# Side-chain changes in an antibody Fv directed at a STAS domain protein

The target was a STAS domain-containing protein from Teredinibacter turnerae. Its binding site was a mostly helical surface, bordered by loops, that mixed hydrophobic patches with polar and charged side chains. The binder was an antibody Fv of 233 residues. All structures and binding effects were computed rather than measured, and they may be mistaken.

Target sequence: MEAVTCTTKNNQQTVAFGQELTIFQVDDIHQAMLLGIDFEKDVYLDLSQIKEFDTTGVQLLIALNKSITSNGKKTYLSEASEDAQSCLELFNITDLFAAAHA

Starting design: VH: QVQLVQSGAEVKKPGASVKVSCKASGYTFTDYAINWVRQAPGQGLEWMGWILPDYGLTDYAQKVQGRVTMTADTSTSTAYMDLRSLRSDDTAVYYCARALNPYSLTSLGVWGQGTTVTVSS VL: DIVMTQTPLSLSVTPGQPASISCKSSQSPVDNLLFMFLYWYLQKPGQPPQLLIYEDSNRASGVPDRFSGSGSGTDFTLKISRVEAEDVGIYYCMQSGLKSATFGQGTKVEIK

Backbone model:
């Protein structure tokens, strides 16, 4: 699976991550997100496959939320693995994301 | 109390090298990035790069790439900045600064006192 | 490369009066993931810089509430509601990106 996949289906933009979002992947993921994301639309984050998630990954998600909200749009956390949920809670950033429809 | 204490002033000739130390205390050294910033006389602040002490990972500003090496000794909680092939325009005060929090590489929170490096013929 | 432009570069203020410093980023919201957060520092004469504002608008510990940061996108402002003698020095904005940082040129604040 690719490190990140940006897709739009039924007018919903989803950003789905692979298993690793760390300092070792962050440059490649950053470049892919710049190319693949429409920053004028809402983003639905899919963190369901995450197994390794470090501080640089957290910083990248904070940056994404800032960019989307600066355009008057929202980021939604649609799914998260146990590892991703634990990391988001550790850094107290779960509240940055809007609740997604389950 | 978080503190960064730097080594003393240096006077060097062009072509020499300088190694500035930054000893950290009051926190877990390996949890935070250490950044280096310099300031030439009468000039603004210039970011030089960072090191993650735990991994020894670094990234350097393009202007100093190839001439700088940043290292860390986790047994002494000390970061080092080694600048080689010195030129007169490297004359500056060199600061170390710790990231404000663990998840940010370049958020500069706590600063060292500065180390004056003078490069003159 | 991101360029941070501060205006004015110098400011002379009567004690007790407000001051305002602007910081503009060369990067737009379209370049989004490159420009993460803005920081403000004060460098008093003969001292290292000290943090005033982190992550756009949050005051650092011990910073008086007469200092406030605001802004979004590419345009940011530091305001001092009432300038005091201890506020003299050079103010810097800094963008903190994913793996790099960039300072503005600095704004010297003096008392008239």
């Amino acid at each position: 699976m690719e490190a990140v996949t940006c897709t739009t289906k039924n007018n919903q933009q989803t950003v789905a991550f692979g298993q690793e979002l760390t300092i070792f992947q962050v440059d490649d993921i950053h470049q892919a997100m710049l190319l693949g994301i429409d920053f004028e639309k809402d983003v639905y984050l899919d963190l369901s496959q995450i197994k390794e998630f470090d501080t640089t990954g957290v910083q990248l998600l904070i940056a994404l939320n800032k960019s989307i909200t600066s355009n008057g749009k929202k980021t939604y956390l649609s799914e998260a693995s146990e590892d991703a949920q634990s990391c988001l809670e550790l850094f107290n950033i779960t509240d940055l994301f809007a609740a997604a429809h389950a | 109390q978080v503190q960064l204490v730097q080594s003393g002033a240096e006077v060097k000739k062009p072509g020499a090298s300088v190694k500035v130390s930054c000893k950290a205390s009051g926190y877990t050294f390996t949890d935070y990035a250490i950044n280096w910033v310099r300031q030439a006389p009468g000039q603004g602040l210039e970011w030089m790069g960072w090191i993650l002490p735990d991994y020894g990972l670094t990234d350097y500003a393009q202007k100093v790439q190839g001439r700088v090496t940043m290292t860390a000794d986790t047994s002494t909680s000390t970061a080092y900045m080694d600048l080689r092939s010195l030129r007169s325009d490297d004359t500056a005060v060199y600061y170390c600064a710790r990231a404000l929090n663990p998840y940010s590489l370049t958020s500069l929170g706590v600063w060292g006192q500065g180390t004056t490096v003078t490069v003159s013929s | 490369d991101i360029v941070m432009t501060q205006t004015p570069l110098s400011l002379s203020v009567t004690p007790g009066q407000p001051a305002s410093i602007s910081c503009k980023s060369s990067q737009s919201p379209v370049d989004n993931l490159l420009f993460m957060f803005l920081y403000w520092y004060l460098q008093k004469p003969g001292q290292p810089p000290q943090l005033l504002i982190y992550e756009d608008s949050n005051r650092a510990s011990g910073v008086p509430d007469r200092f406030s940061g605001s802004g979004s996108g590419t345009d940011f402002t530091l305001k001092i509601s009432r300038v005091e003698a201890e506020d003299v020095g050079i103010y810097y904005c800094m963008q903190s990106g994913l793996k790099s940082a960039t300072f503005g040129q600095g704004t010297k604040v003096e008392i008239k």

Residues were numbered sequentially along each chain, without an antibody numbering scheme. In the starting model, light-chain Leu33 of CDR-L1 lay against target His30, Met33, Phe39, Ala63 and Leu64. Light-chain Asp56 and Lys99 formed salt bridges with target Lys66 and Asp27, respectively. Heavy-chain Trp50 and Leu57 covered target Ile23, while heavy-chain Tyr103 met target Thr55, Ile62 and Phe91.

## 1. Light-chain L33F

Incorporating L33F was predicted to leave affinity about the same. The phenylalanine kept the leucine's packing partners and also reached target Leu34 and Leu60, while heavy-chain Tyr103 lost contact with target Thr55. This largely hydrophobic patch appeared to accept a larger side chain without rewarding it. The starting design remained the running best.

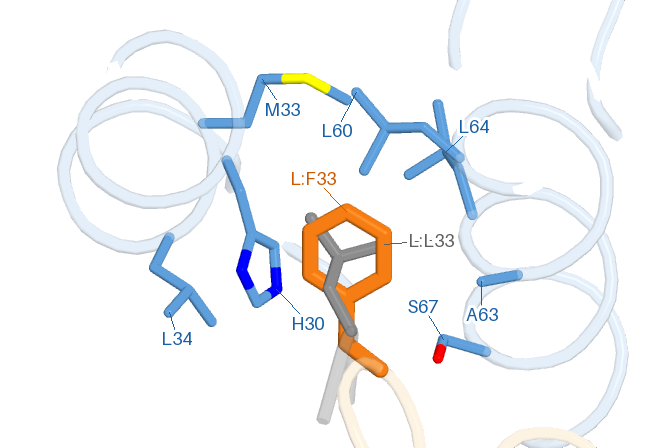
Light-chain L33F, with the old side chain in gray, the new one in orange and target residues, including His30, Met33, Leu34 and Leu60, in blue. In every panel, a dashed line is a polar contact in that particular model; the text counts only contacts that most of the models share.

## 2. Light-chain M36V

After M36V in CDR-L1, the binder showed a predicted gain in affinity over the running best. Valine preserved the packing against target Gln59 and the backbone hydrogen bond to target Lys66, but exchanged target Ala63 for Ile62. Light-chain Phe35 also settled against target Lys66, although contacts were lost from heavy-chain Leu57 to target Phe24 and from light-chain Leu34 to target His30. A short, branched side chain may have fitted this helix more snugly than flexible methionine. The change was carried forward.

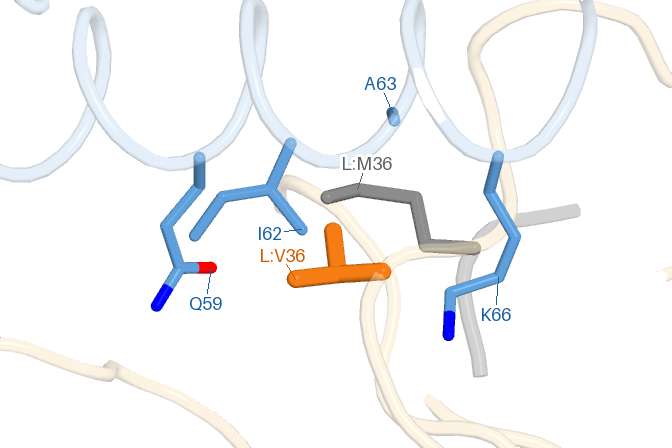
Light-chain M36V beside target Gln59, Ile62, Ala63 and Lys66.

## 3. Light-chain N32S

Following N32S in CDR-L1, the target was predicted to be bound less well than by the running best. Asparagine had rested against target Phe39 and Ser67, whereas serine only grazed target Leu34 and Ser67. Light-chain Leu33 lost its backbone hydrogen bond to target Ser67, and light-chain Val36 left target Ile62. The smaller residue probably loosened the loop, outweighing some added heavy-chain packing.

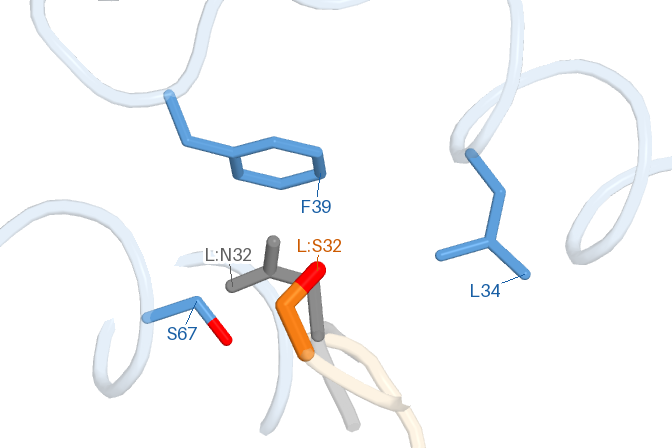
Light-chain N32S near target Leu34, Phe39 and Ser67.

## 4. Light-chain F37E

Incorporating F37E was predicted to reduce affinity sharply. This CDR-L1 phenylalanine had covered target Ile62. The glutamate design could not be placed reliably on the target, so its contacts were unknown. A likely cause was the cost of putting a carboxylate against a hydrophobic side chain in place of an aromatic ring.

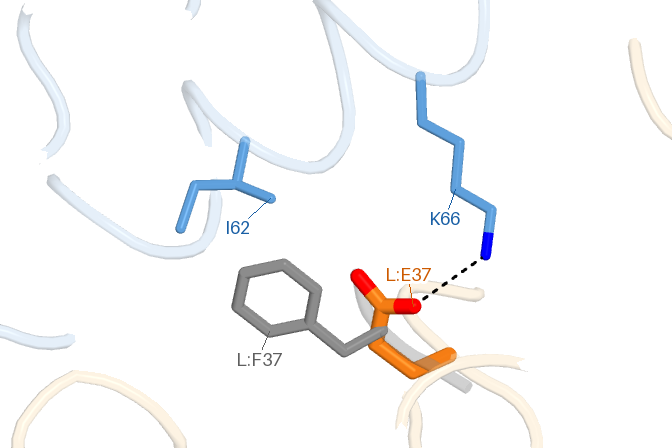
Light-chain F37E with target Ile62 and Lys66.

## 5. Light-chain V36L

After V36L, the binder showed a loss in computed affinity relative to the running best. Leucine retained the contacts with target Gln59 and Lys66 but, like the original methionine, touched target Ala63 instead of Ile62. Neighbouring light-chain Asn32, Leu33 and Phe35 lost packing against target Phe39, Leu64 and Lys66, respectively, while the heavy chain gained some. Since leucine and valine are both hydrophobic, the result suggested that length and branching mattered here.

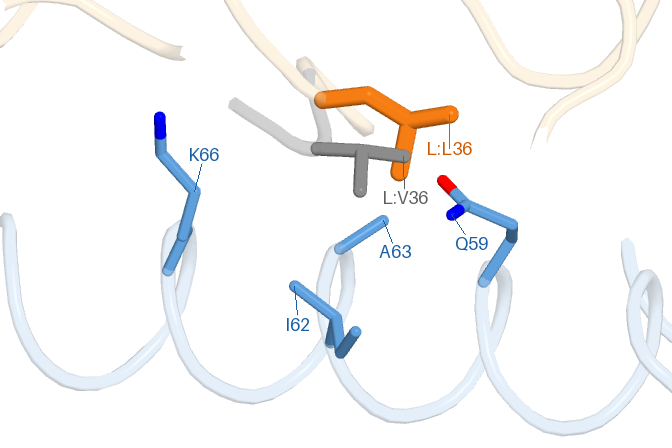
Light-chain V36L beside target Gln59, Ile62, Ala63 and Lys66.

## 6. Light-chain V36D

Following V36D, the target was expected to be bound far more weakly than by the running best. Valine had sat against target Gln59 and Ile62, but no dependable binding arrangement emerged with aspartate. The two side chains are similar in size, which pointed to the difficulty of shielding a charge from water at this position.

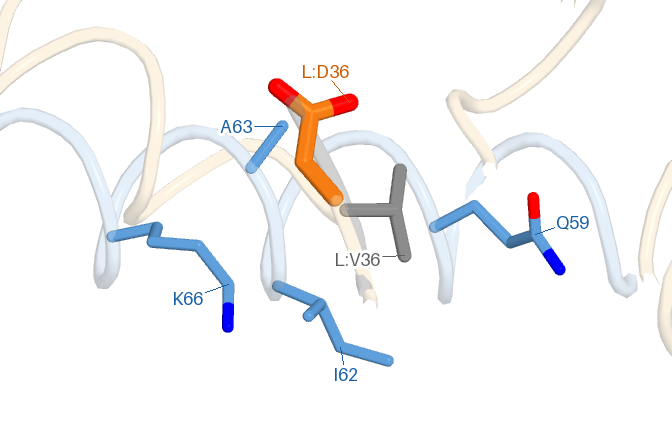
Light-chain V36D laid onto the earlier design's pose, with target Gln59, Ile62, Ala63 and Lys66.

## 7. Heavy-chain Y103W

Incorporating Y103W in CDR-H3 lowered the modelled affinity. Like tyrosine in the running best, tryptophan leaned on target Phe91 and made a backbone hydrogen bond to target Gln59. It also reached target Thr55, and heavy-chain Trp50 and Leu57 gained contact with target Ile23 and Phe24. These contacts did not explain the loss.

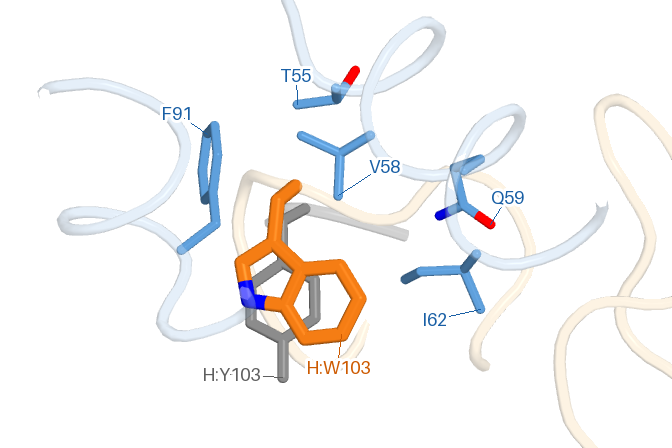
Heavy-chain Y103W among target Thr55, Val58, Gln59, Ile62 and Phe91.

## 8. Light-chain L33A

After L33A, the binder was predicted to lose affinity relative to the running best. Leucine had contacted target His30, Met33, Leu34, Phe39 and Leu64, with its backbone bonded to target Ser67. Alanine made no lasting contact, the binder shifted, and other CDR-L1 residues lost packing. Together with the tolerance of phenylalanine, this suggested that the loop relied on a bulky hydrophobic anchor.

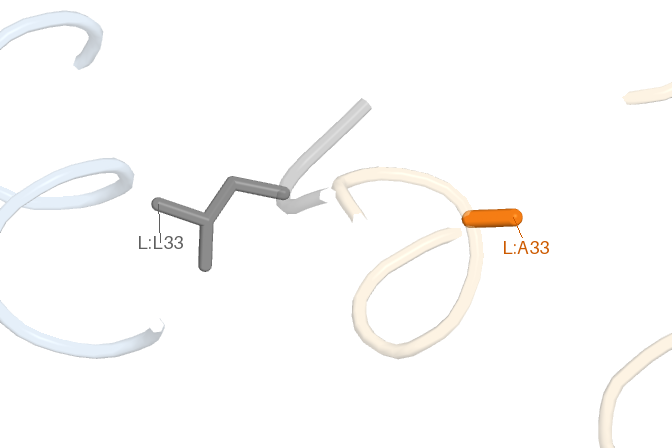
Light-chain L33A, with the old binder laid onto the new pose and no target residue close enough to be drawn.

## 9. Heavy-chain Y103F

Following Y103F, predicted binding to the target was far worse than for the running best. Tyrosine had engaged target Gln59 and Phe91, whereas the phenylalanine design had no trustworthy placement. Only a hydroxyl was removed, so a polar group on this side chain may have mattered. However, tyrosine's modelled hydrogen bond came from its backbone, and the contacts left the size of the loss unexplained.

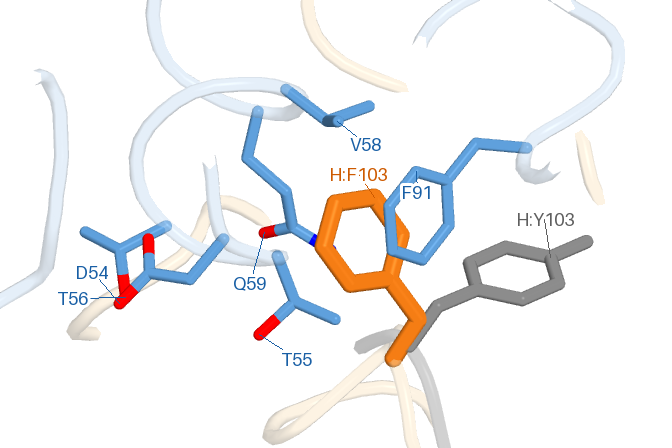
Heavy-chain Y103F laid onto the earlier design's pose, with target residues including Asp54, Thr55, Gln59 and Phe91.

## 10. Light-chain D56T

Incorporating D56T in CDR-L2 was predicted to reduce affinity greatly. Aspartate had formed a salt bridge with target Lys66, and with threonine the binder's position became uncertain. A neutral hydroxyl cannot replace an ion pair, so losing the charged partner of this lysine was a plausible cause.

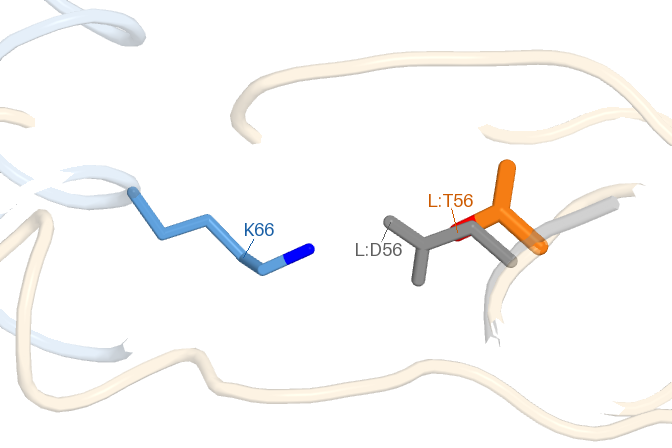
Light-chain D56T laid onto the earlier design's pose, with target Lys66.

## 11. Light-chain D56W

After D56W, the binder showed a modelled loss in affinity relative to the running best. Tryptophan lay against target Lys66 in place of the salt bridge. The binder shifted, drawing light-chain Leu33 away from target His30 and Met33, and light-chain Asn32 away from target Phe39. Contact between the ring and the lysine may have partly compensated for the missing charge, which would fit a milder loss than with threonine.

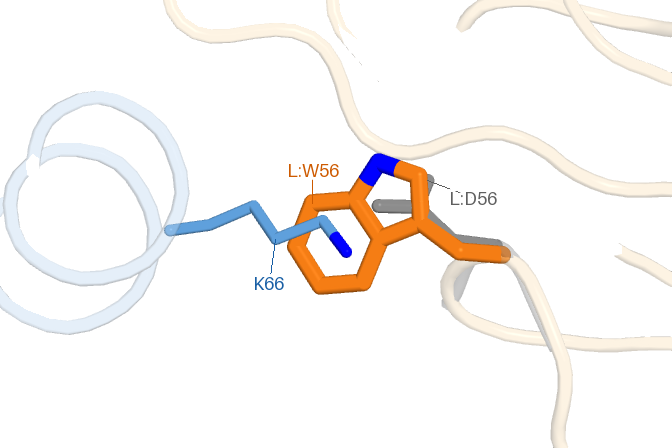
Light-chain D56W beside target Lys66, with the old binder laid onto the new pose.

## 12. Light-chain V36R

Following V36R, the target was predicted to be bound more weakly than by the running best. Arginine kept none of valine's steady contacts with target Gln59, Ile62 and Lys66. The binder moved, and light-chain Leu33 parted from target Met33 and Phe39. A long, positive side chain probably fitted poorly in a close contact beside a lysine.

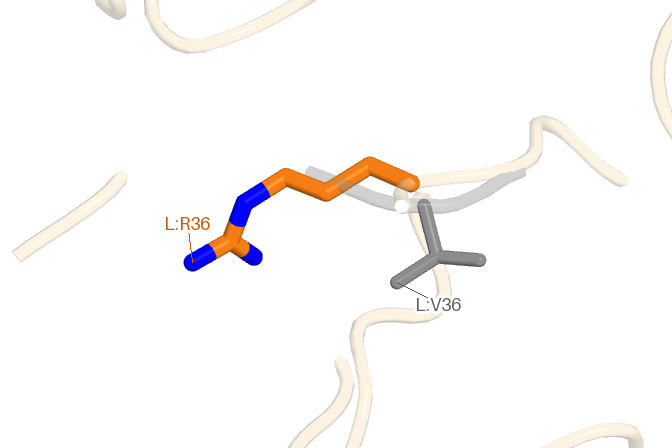
Light-chain V36R, with the old binder laid onto the new pose and no target residue near enough to appear.

## 13. Light-chain V36E

Incorporating V36E caused a large drop in predicted affinity. The backbone hydrogen bond to target Lys66 survived, but valine's packing against target Gln59 and Ile62 did not. In the shifted complex, light-chain Leu33 also left target His30 and Met33. Glutamate formed no salt bridge with the lysine, supporting the inference that this position suited a compact, nonpolar residue better than either charge.

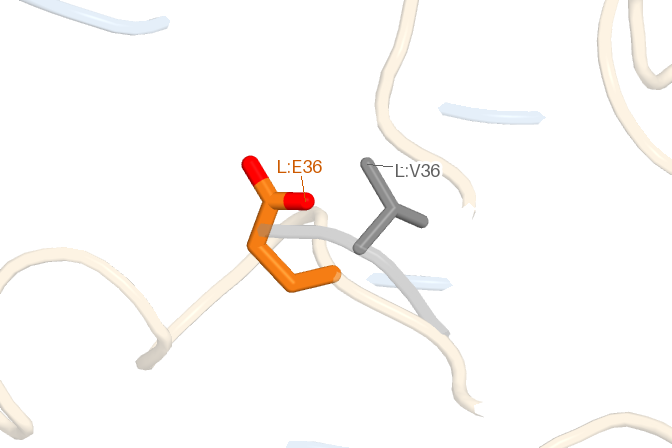
Light-chain V36E, with the old binder laid onto the new pose and no target residue within drawing range.

## 14. Heavy-chain S104Y

After S104Y in CDR-H3, the binder showed a computed gain in affinity over the running best. Serine had only brushed target Gln59, whereas tyrosine packed against it. Light-chain Leu33 also gained a backbone hydrogen bond to target His30. The ring probably filled space that serine had left open, without displacing existing contacts. The change was carried forward alongside light-chain M36V.

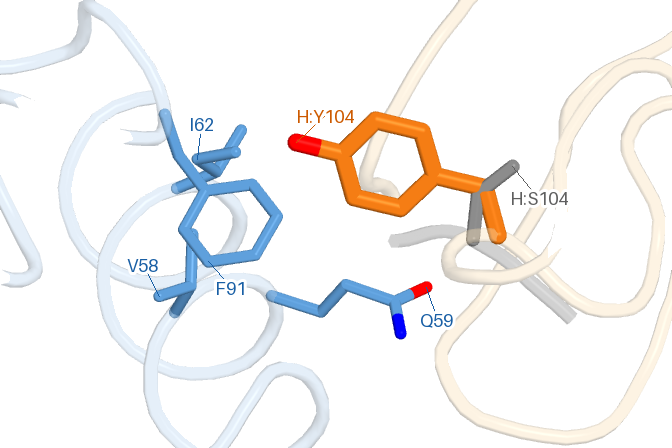
Heavy-chain S104Y with target Val58, Gln59, Ile62 and Phe91.

## 15. Heavy-chain Y103K

Following Y103K, the target was predicted to be bound better than by the running best. In that design, tyrosine had rested on target Thr55 and Phe91. Lysine still packed against target Phe91, hydrogen-bonded to that residue's backbone, and used its own backbone to bond to target Thr55. The backbones of heavy-chain Pro102 and Leu105 gained bonds to target Thr55 and Gln59, respectively, and heavy-chain Tyr104 reached target Ile62. Light-chain Leu33 lost its bond to target His30.

Lysine's flexible hydrocarbon stem and polar tip may have preserved packing while letting CDR-H3 settle more closely. The change was carried forward, although it was tested only with heavy-chain Tyr104 present.

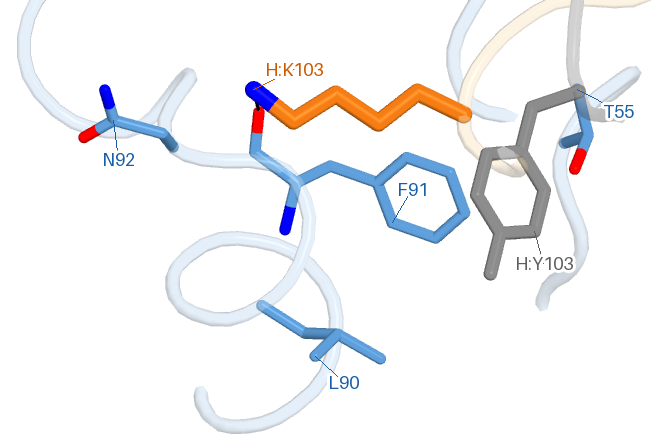
Heavy-chain Y103K near target Thr55, Leu90, Phe91 and Asn92.

## 16. Light-chain P29D

Incorporating P29D in CDR-L1 was predicted to reduce affinity. Proline's backbone had hydrogen-bonded to target Ser67, whereas aspartate held no stable contact. Light-chain Val30 moved from target Ser70 to Ser67, and light-chain Gln27 gained a hydrogen bond to target Ser70. Heavy-chain Pro102 and Leu105 lost their backbone bonds to the target. Proline's rigidity may have held the loop in a shape that supported the wider interface, and the running best was retained.

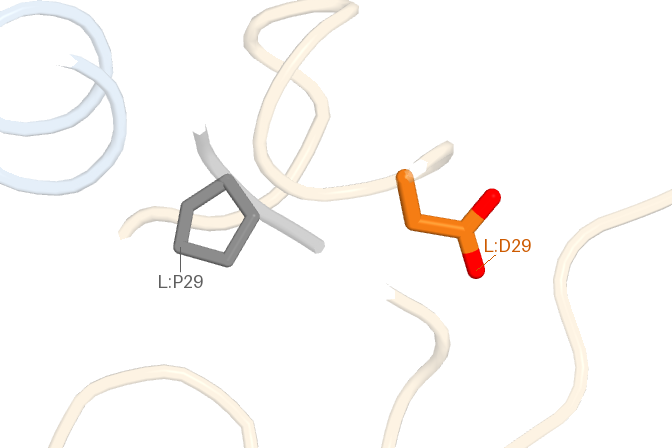
Light-chain P29D, with the old binder laid onto the new pose and no target residue close enough to be shown.

## Overall best design

The best design was design 15, which combined light-chain M36V with heavy-chain Y103K/S104Y. It was predicted to bind far better than the starting design, and its interface was modelled with confidence.

Final sequence: VH: QVQLVQSGAEVKKPGASVKVSCKASGYTFTDYAINWVRQAPGQGLEWMGWILPDYGLTDYAQKVQGRVTMTADTSTSTAYMDLRSLRSDDTAVYYCARALNPKYLTSLGVWGQGTTVTVSS VL: DIVMTQTPLSLSVTPGQPASISCKSSQSPVDNLLFVFLYWYLQKPGQPPQLLIYEDSNRASGVPDRFSGSGSGTDFTLKISRVEAEDVGIYYCMQSGLKSATFGQGTKVEIK

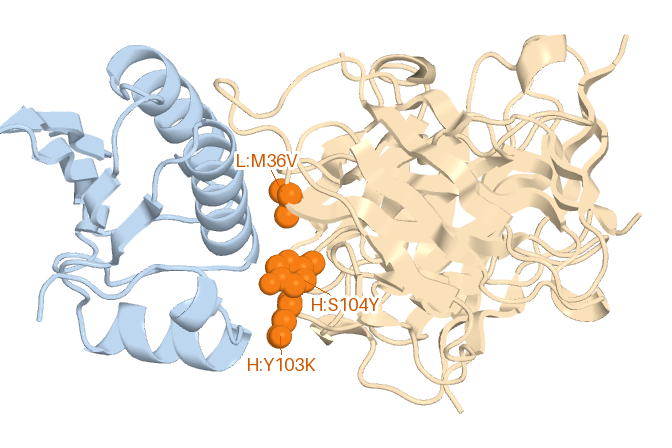
The whole final complex, with the target in pale blue, the binder in pale orange and the side chains of light-chain M36V and heavy-chain Y103K/S104Y as orange spheres.

## What the target wanted from a binder

In the light chain, the predictions favored a bulky hydrophobic residue at position 33, leucine or phenylalanine, on the patch around target Met33, Phe39 and Leu64. They favored compact Val36 and aromatic Phe37 against target Ile62, and acidic Asp56 opposite target Lys66. Light-chain Pro29 and Asn32 appeared to support the fit of CDR-L1.

In the heavy chain, they favored an aromatic Tyr104 over target Gln59 and Ile62, paired with a Lys103 that could both pack and hydrogen-bond at target Phe91. Other contacts were not tested by any change: heavy-chain Trp50 and Leu57 at target Ile23, light-chain Leu98 at target His30, Gln59 and Leu60, and light-chain Lys99 at target Asp27.

In the light chain, the predictions disfavored charged or longer side chains at position 36, glutamate at 37, aspartate at 29, smaller residues at 32 and 33, and loss of the salt bridge at 56. At heavy-chain position 103, they disfavored tryptophan and especially phenylalanine, despite their resemblance to tyrosine. Overall, they favored side chains matched to the local shape and polarity, since added contacts alone did not reliably improve predicted binding.